Side-chain changes in a minibinder against a mannitol phosphotransferase component

The starting design is an 81-residue helical minibinder that lays its first two helices against the target, the mannitol-specific cryptic phosphotransferase enzyme IIA component from Enterobacterales. All structures and binding effects described here are computed, not measured.

Target sequence: MTTLIDFFTPDAFSIHQSASDWQHAIDLTTESMIRNQHVEPRYSQAIKDSTNSTGPYYILAPGIAMPHARPEEGVKQTALSMTIIRDGVDFGHDNEPVYLLIGLAAKDADSHIYAIQALSEMLCEETCIDQLINATSVSELQEIVKRY

Starting design: NKELKQMEKILAFLFKEAKAGDKDSAAIYIILVKMTTKKFPEKKEEYFKDAFEIYQLYKEEFGITAEEFIEFMEDIFNKNQ

Here is the predicted structure of the unmutated complex.
């Protein structure tokens, strides 16, 4: 049975003390997808270009962002990533700092919707979000995600 | 409320993009509706109606029945029903 953790490669989880800016945070959250050839390198730039053009309309709640671009911007396979930035990252526009970035690259509707269904179950649990943001290790992130 | 206004601004943008054919925005819209209405239950009627409209446009992509979608939006496990 496909579960939420199956959409992440083991190297898709990372924890960083800081990022130099929001563009760096986007690079960090797309890095594993590029490494595993799930997206082309231009996918990261596409997210930045979209953010510059329309704003960061992927910040879903205080502290949480789901950066993404359109599938035609280099997506080869559906993938998720999870990146924690301890110090938070400023995306501007009166937003609170972002501490949790869940990168999304969706190739087709079937796999994309299944991942989205599982993500909504996780993200609607506010104590889970706090646990993710405060995780002390990648192992802890993975164990939390495995519950879904 | 500042947090609610921020969420509603994002919801409005995603709704517009979803109606224009952006399936990723449609999926994220559904997630955000669920998060927003859990935090602000008084907004459920307004946003569940809009969420169902998006579901109908993307029914094939979601791959679930209308009844299943409604149960999904309402925390289907009979906890609160």
């Amino acid at each position: 049975m496909t579960t939420l953790i199956d959409f992440f490669t083991p190297d898709a989880f990372s924890i960083h003390q800081s990022a130099s800016d929001w563009q760096h945070a986007i690079d960090l959250t797309t890095e594993s997808m590029i490494r595993n050839q799930h997206v082309e390198p231009r996918y990261s730039q596409a997210i930045k270009d979209s953010t510059n053009s329309t704003g960061p309309y992927y910040i879903l709640a205080p502290g949480i962002a789901m950066p993404h671009a359109r599938p035609e911007e280099g997506v080869k396979q559906t993938a998720l990533s999870m990146t924690i930035i301890r110090d938070g990252v400023d995306f501007g526009h009166d937003n609170e700092p972002v501490y949790l970035l869940i990168g999304l690259a969706a190739k087709d509707a079937d796999s994309h919707i299944y991942a989205i269904q599982a993500l909504s179950e996780m993200l609607c649990e506010e104590t889970c979000i706090d646990q993710l943001i405060n995780a002390t290790s990648v192992s802890e992130l993975q164990e939390i995600v495995k519950r879904y | 409320n500042k947090e609610l206004k921020q969420m509603e601004k994002i919801l409005a943008f995603l709704f517009k993009e979803a109606k224009a054919g952006d399936k990723d925005s449609a999926a994220i819209y559904i997630i955000l509706v669920k998060m927003t209405t859990k935090k602000f239950p008084e907004k459920k009627e307004e946003y569940f109606k809009d969420a169902f409209e998006i579901y109908q446009l993307y029914k094939e992509e979601f791959g679930i029945t209308a009844e299943e979608f409604i149960e999904f939006m309402e925390d289907i496990f009979n906890k609160n029903q």

Binder helix 1 runs past target T54, Y57 and P62 and forms a salt bridge with target R70. Helix 2 lies between target L60 and H68 on one side and the target helix bearing H112, I116, S120 and C124 on the other. Binder helices 3 and 4 also lean on that target helix. Each candidate makes one change to the running best and is compared with it.

1. What does I10N, a polar side chain for a hydrophobic one in binder helix 1, do? The candidate ranks better and becomes the running best. Isoleucine simply rests against target Y57, while asparagine keeps that contact and hydrogen bonds to the backbone of target Y57 and I59. Binder L14 also takes over from K9 in touching Y57. The amide probably helps by pairing with exposed backbone groups in this target loop.

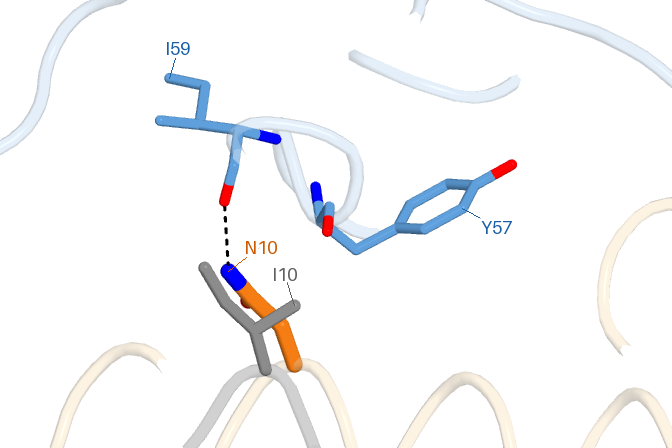
I10N beside target Y57 and I59, with the old side chain gray, the new one orange and target residues blue. The close-ups each come from a single predicted structure, whose polar contacts are dashed; some don't hold up in repeat predictions, and the text doesn't count them.

2. How does the design fare with K34L in helix 2? The modelled interaction gets much stronger, and the change is kept. Lysine lies against target S120, whereas leucine only grazes target S120 and C124, so its own contacts explain little. Elsewhere, binder F72 gains target S120 and binder I76 reaches target E121 and C124, though binder E61 leaves target A109. Removing the long, charged lysine may let helix 4 settle closer.

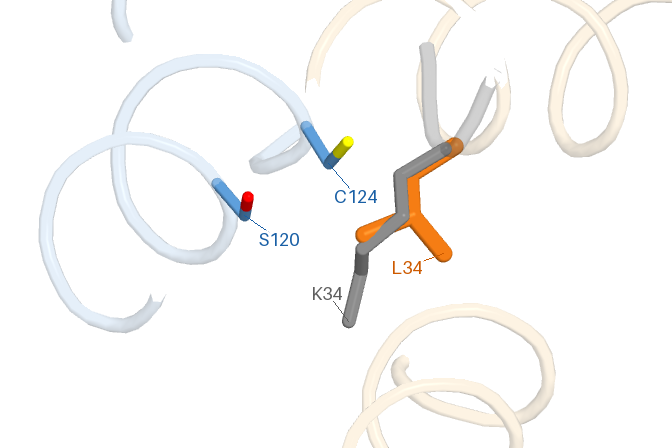
K34L with target S120 and C124.

3. What happens when I64M puts a longer, more flexible side chain in a binder loop? It is expected to hurt, so I64 stays. Isoleucine touches target I113, and methionine meets target Q117 instead. Trading a hydrophobic neighbour for a polar one plausibly makes a poorer match for a nonpolar side chain.

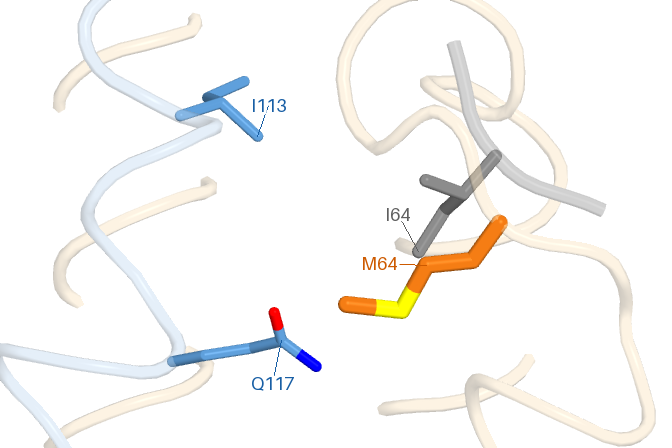
I64M with target I113 and Q117.

4. How does F72H, one ring for another in helix 4, compare? This candidate ranks worse and is set aside. Phenylalanine spans target Q117 and S120, but histidine reaches only Q117. A salt bridge from binder D22 to target R70 and a contact from binder E61 to target A109 appear without making up the difference. The smaller, more polar ring seems to cover the target helix less well.

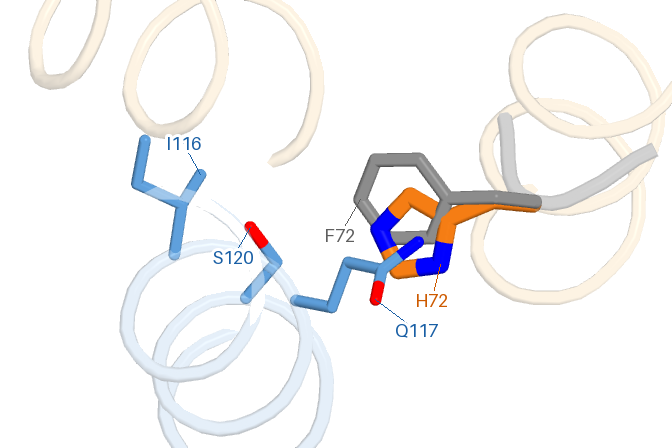
F72H with target I116, Q117 and S120.

5. What follows from D24N, which turns an acid in helix 2 into an amide? By the model, the design is more likely to bind, and it becomes the running best. Aspartate sits against target H68 and P71. Asparagine keeps these, adds target L104 and hydrogen bonds to the backbone of target A69 and A106, while binder K23 gains target H112. Asparagine can donate hydrogen bonds, but the benefit may come simply from taking a negative charge out of an enclosed spot.

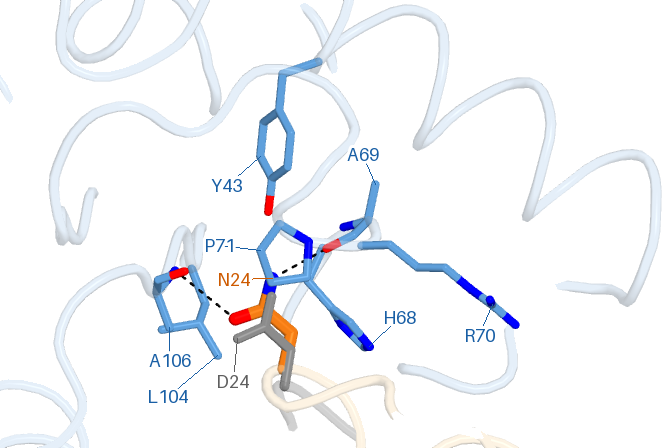
D24N among target Y43, H68, A69, P71, L104 and A106.

6. What if L32G removes a side chain from helix 2 altogether? The ranking is about the same, and the running best keeps L32. Leucine leans on target L60, which glycine hardly reaches. Binder M7 and I31 gain target A61 and I116, and binder S25 hydrogen bonds to target H68, while binder K23 and N24 lose target H112 and L104. These shifts may offset one another.

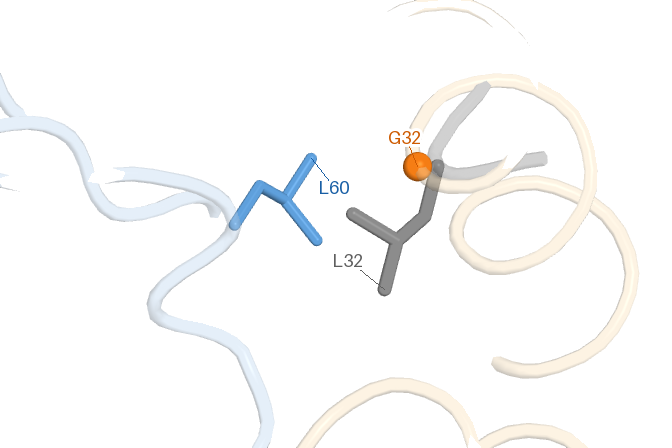
L32G with target L60.

7. Where does K23R, an exchange of positive side chains in helix 2, leave the design? The modelled interaction is essentially unchanged, so K23 remains. Both residues lie against target P71 and H112. Lysine's hydrogen bond to the backbone of target K107 gives way to one from arginine's own backbone to H112, and binder I76 loses target S120. Either long, basic side chain appears to serve.

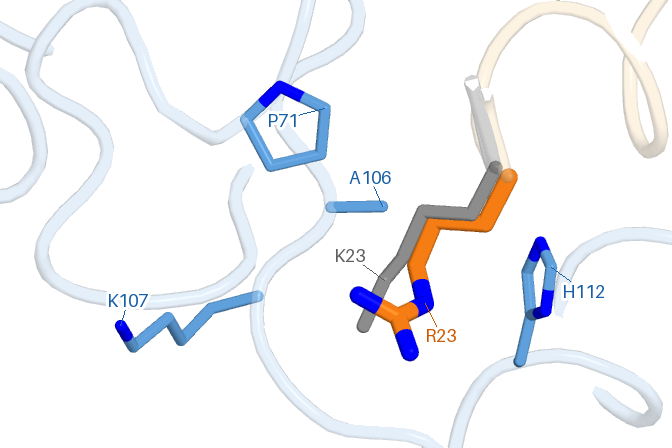
K23R with target P71, A106, K107 and H112.

8. What is the effect of F72N, a small amide in helix 4? The modelled interaction gets weaker, and F72 is retained. Like histidine, asparagine holds on to target Q117 but loses target S120. Together, the two replacements suggest that this position benefits from a broad, nonpolar face that can bridge neighbouring turns of the target helix.

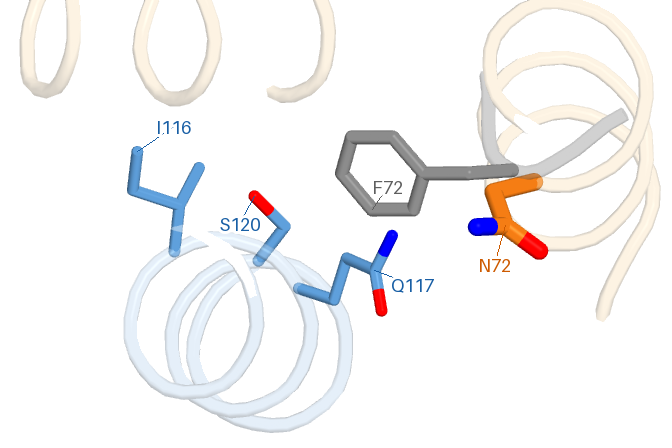
F72N with target I116, Q117 and S120.

9. How does N24S, a shorter polar side chain in helix 2, rank? It comes out about level, and N24 stays. Serine touches only target H68, giving up target P71 and L104 and the hydrogen bonds to the backbone of target A69 and A106. The contacts alone do not explain the tie. It suggests that being small and uncharged matters more here than those particular bonds.

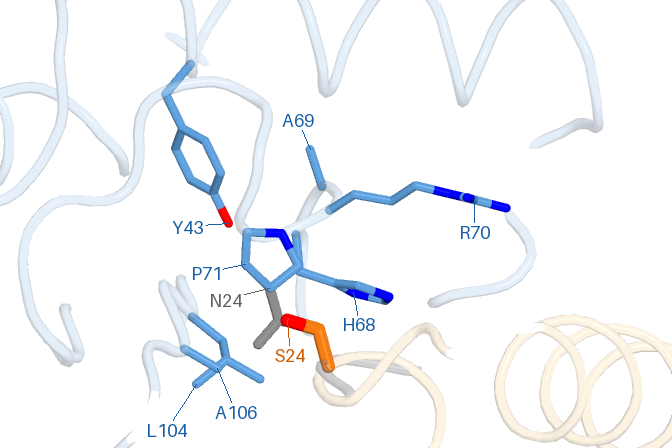
N24S among target Y43, H68, A69, P71, L104 and A106.

10. What does an aromatic ring in helix 1, N10F, bring? The candidate ranks far worse and is dropped. Phenylalanine contacts target Y57 and I59 but cannot make asparagine's hydrogen bond to the I59 backbone. Farther off, binder K23 loses target H112, and binder N24 loses target L104 and its bond to the backbone of target A106. The ring likely leaves a backbone group unpaired and also shifts how helix 2 sits.

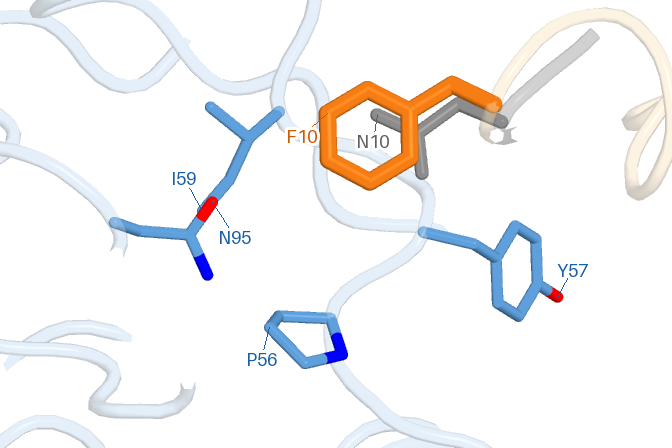
N10F with target P56, Y57, I59 and N95.

11. What comes of reversing a charge in helix 1 with E3R? It is expected neither to help nor to hurt, so E3 is kept. Glutamate and arginine both rest on target P62, and binder N24 picks up a contact with target A106. Neither side chain forms a salt bridge with the target, which may be why the sign of the charge matters little.

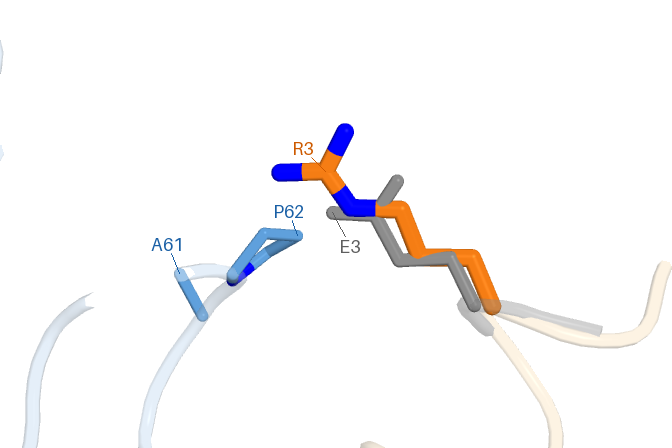
E3R with target A61 and P62.

12. And what about E17H, farther along helix 1? This candidate is less likely to bind, by the model, and is not carried forward. Glutamate forms a salt bridge with target R70, whereas histidine finds no lasting partner on the target. Binder I76 also loses target S120. Unlike binder E3, this acid has an opposite charge to pair with, and a mostly neutral histidine probably cannot stand in for it.

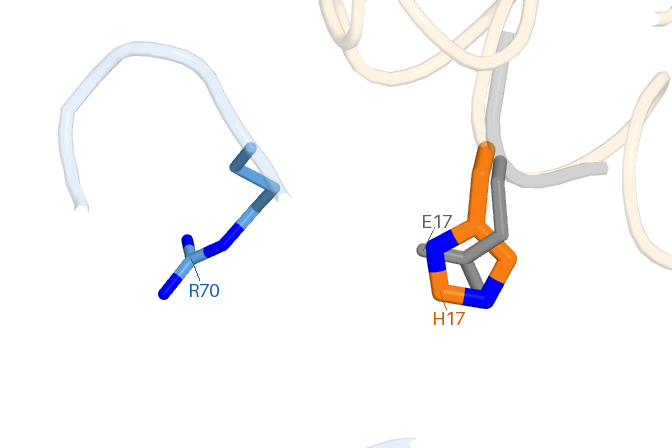
E17H with target R70.

13. How does the interface respond to N24Y, a ring bearing a hydroxyl? The modelled interaction gets much weaker, so the running best stands. Tyrosine touches target H68, A69, A106 and H112 but lacks asparagine's hydrogen bonds to the target backbone. Binder K23 comes away from target P71 and H112, and binder I31 replaces I30 against target I116. Since serine does without the same bonds at no evident cost, bulk is the likelier problem.

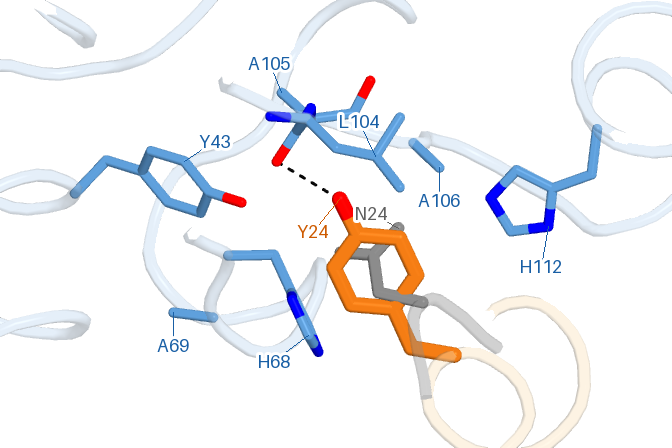
N24Y among target Y43, H68, A69, L104, A106 and H112.

14. What does A27T do in the middle of helix 2? It ranks worse, and A27 stays. Alanine fits against target H112 and I116. Threonine keeps I116, reaches target L104 and hydrogen bonds to H112, so the contacts do not account for the result. One possibility is that a branched, polar side chain fits this space less comfortably, and threonine also favors a helix less than alanine does.

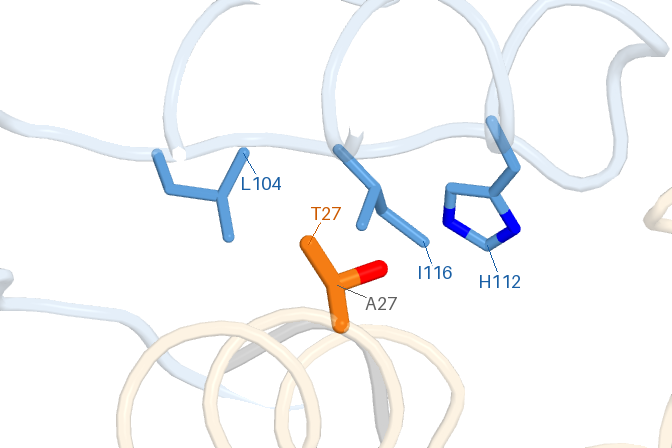
A27T with target L104, H112 and I116.

15. How does N24F, a ring without the hydroxyl, fare? It is expected to hurt badly, and N24 is retained. Phenylalanine lies against target P71, A106 and D108, giving up target H68 and L104 and the backbone hydrogen bonds. As with tyrosine, binder K23 loses target P71 and H112, and binder I31 replaces I30 at target I116. A salt bridge between binder D22 and target R70 does not compensate. Both rings seem too large for this site.

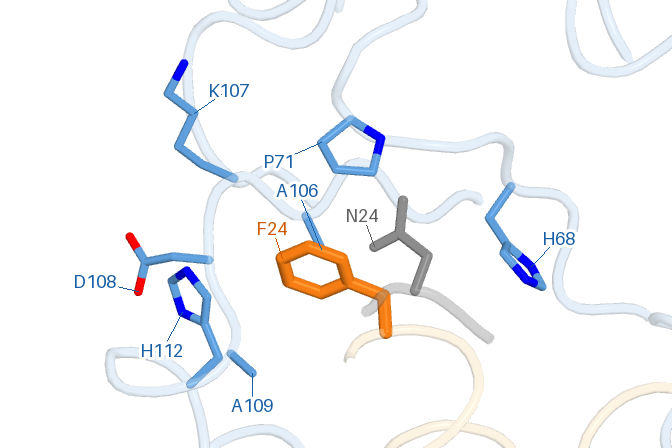
N24F among target H68, P71, A106, D108 and H112.

16. What happens when I28F enlarges a hydrophobic side chain in helix 2? By the model, binding becomes far less likely, and the change is discarded. Isoleucine nestles among target M66, H68 and L104, while phenylalanine keeps only M66 and H68. Binder N24, one turn away, also loses L104 and its hydrogen bond to the backbone of target A106. The ring may prop this part of the helix away from the target.

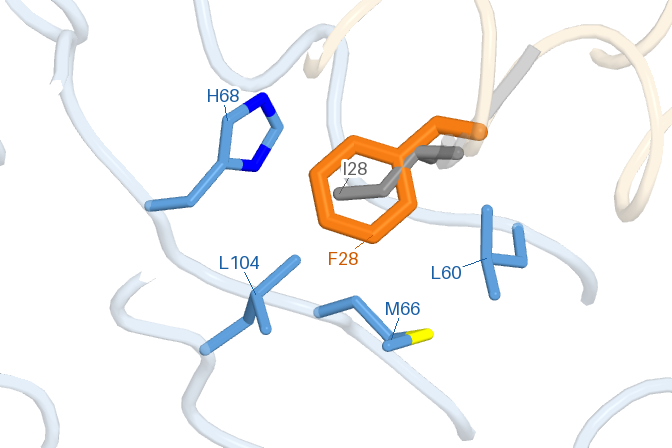
I28F with target L60, M66, H68 and L104.

17. What happens when I28V shortens the same side chain? The candidate ranks better and becomes the running best. Valine also touches target M66 and H68 without L104, so losing that contact cannot by itself explain phenylalanine's result. Here the neighbours gain: binder K23 meets target K107, binder N24 hydrogen bonds to target Y43, and binder S25 hydrogen bonds to target H68. The smaller side chain probably lets the start of helix 2 sit closer.

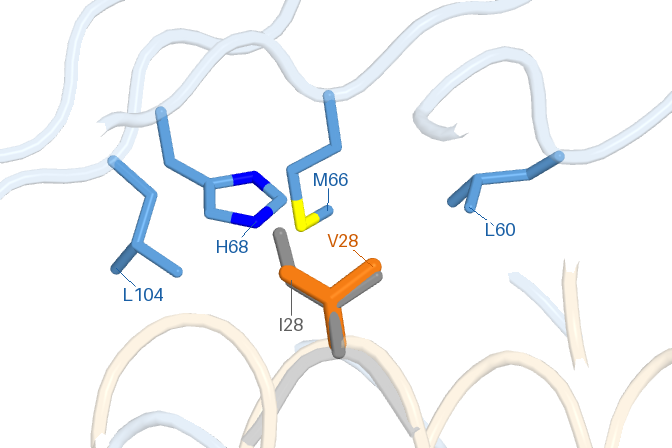
I28V with target L60, M66, H68 and L104.

The overall best design carries I10N, D24N, I28V and K34L. It ranks far better than the start, and its interface is predicted with confidence.

Final design: NKELKQMEKNLAFLFKEAKAGDKNSAAVYIILVLMTTKKFPEKKEEYFKDAFEIYQLYKEEFGITAEEFIEFMEDIFNKNQ

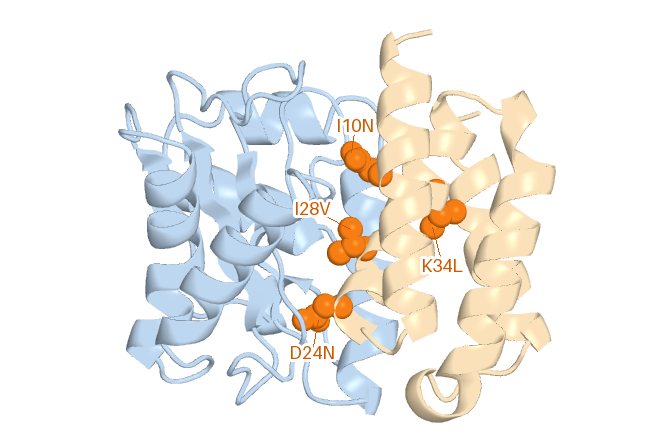
The whole final complex, with the target pale blue, the binder pale orange and the side chains that differ from the start as orange spheres.

What, then, does this target want from a binder? The predictions favor compact side chains where helix 2 meets target M66, H68, L104 and H112: a small, neutral asparagine or serine at binder position 24, alanine over threonine at 27, and valine at 28. In helix 1, they favor asparagine at 10, to hydrogen bond with the backbone of target I59, and glutamate at 17, to pair with target R70. Along the target helix from I113 to C124, they favor nonpolar binder residues: isoleucine at 64, phenylalanine at 72, and leucine over lysine at 34.

Binder positions 3, 23 and 32 tolerate the changes tried. The largest predicted penalties come from aromatic rings at 10, 24 and 28, so these are the first things to avoid, followed by smaller polar residues at 72, methionine at 64, threonine at 27 and loss of the acid at 17.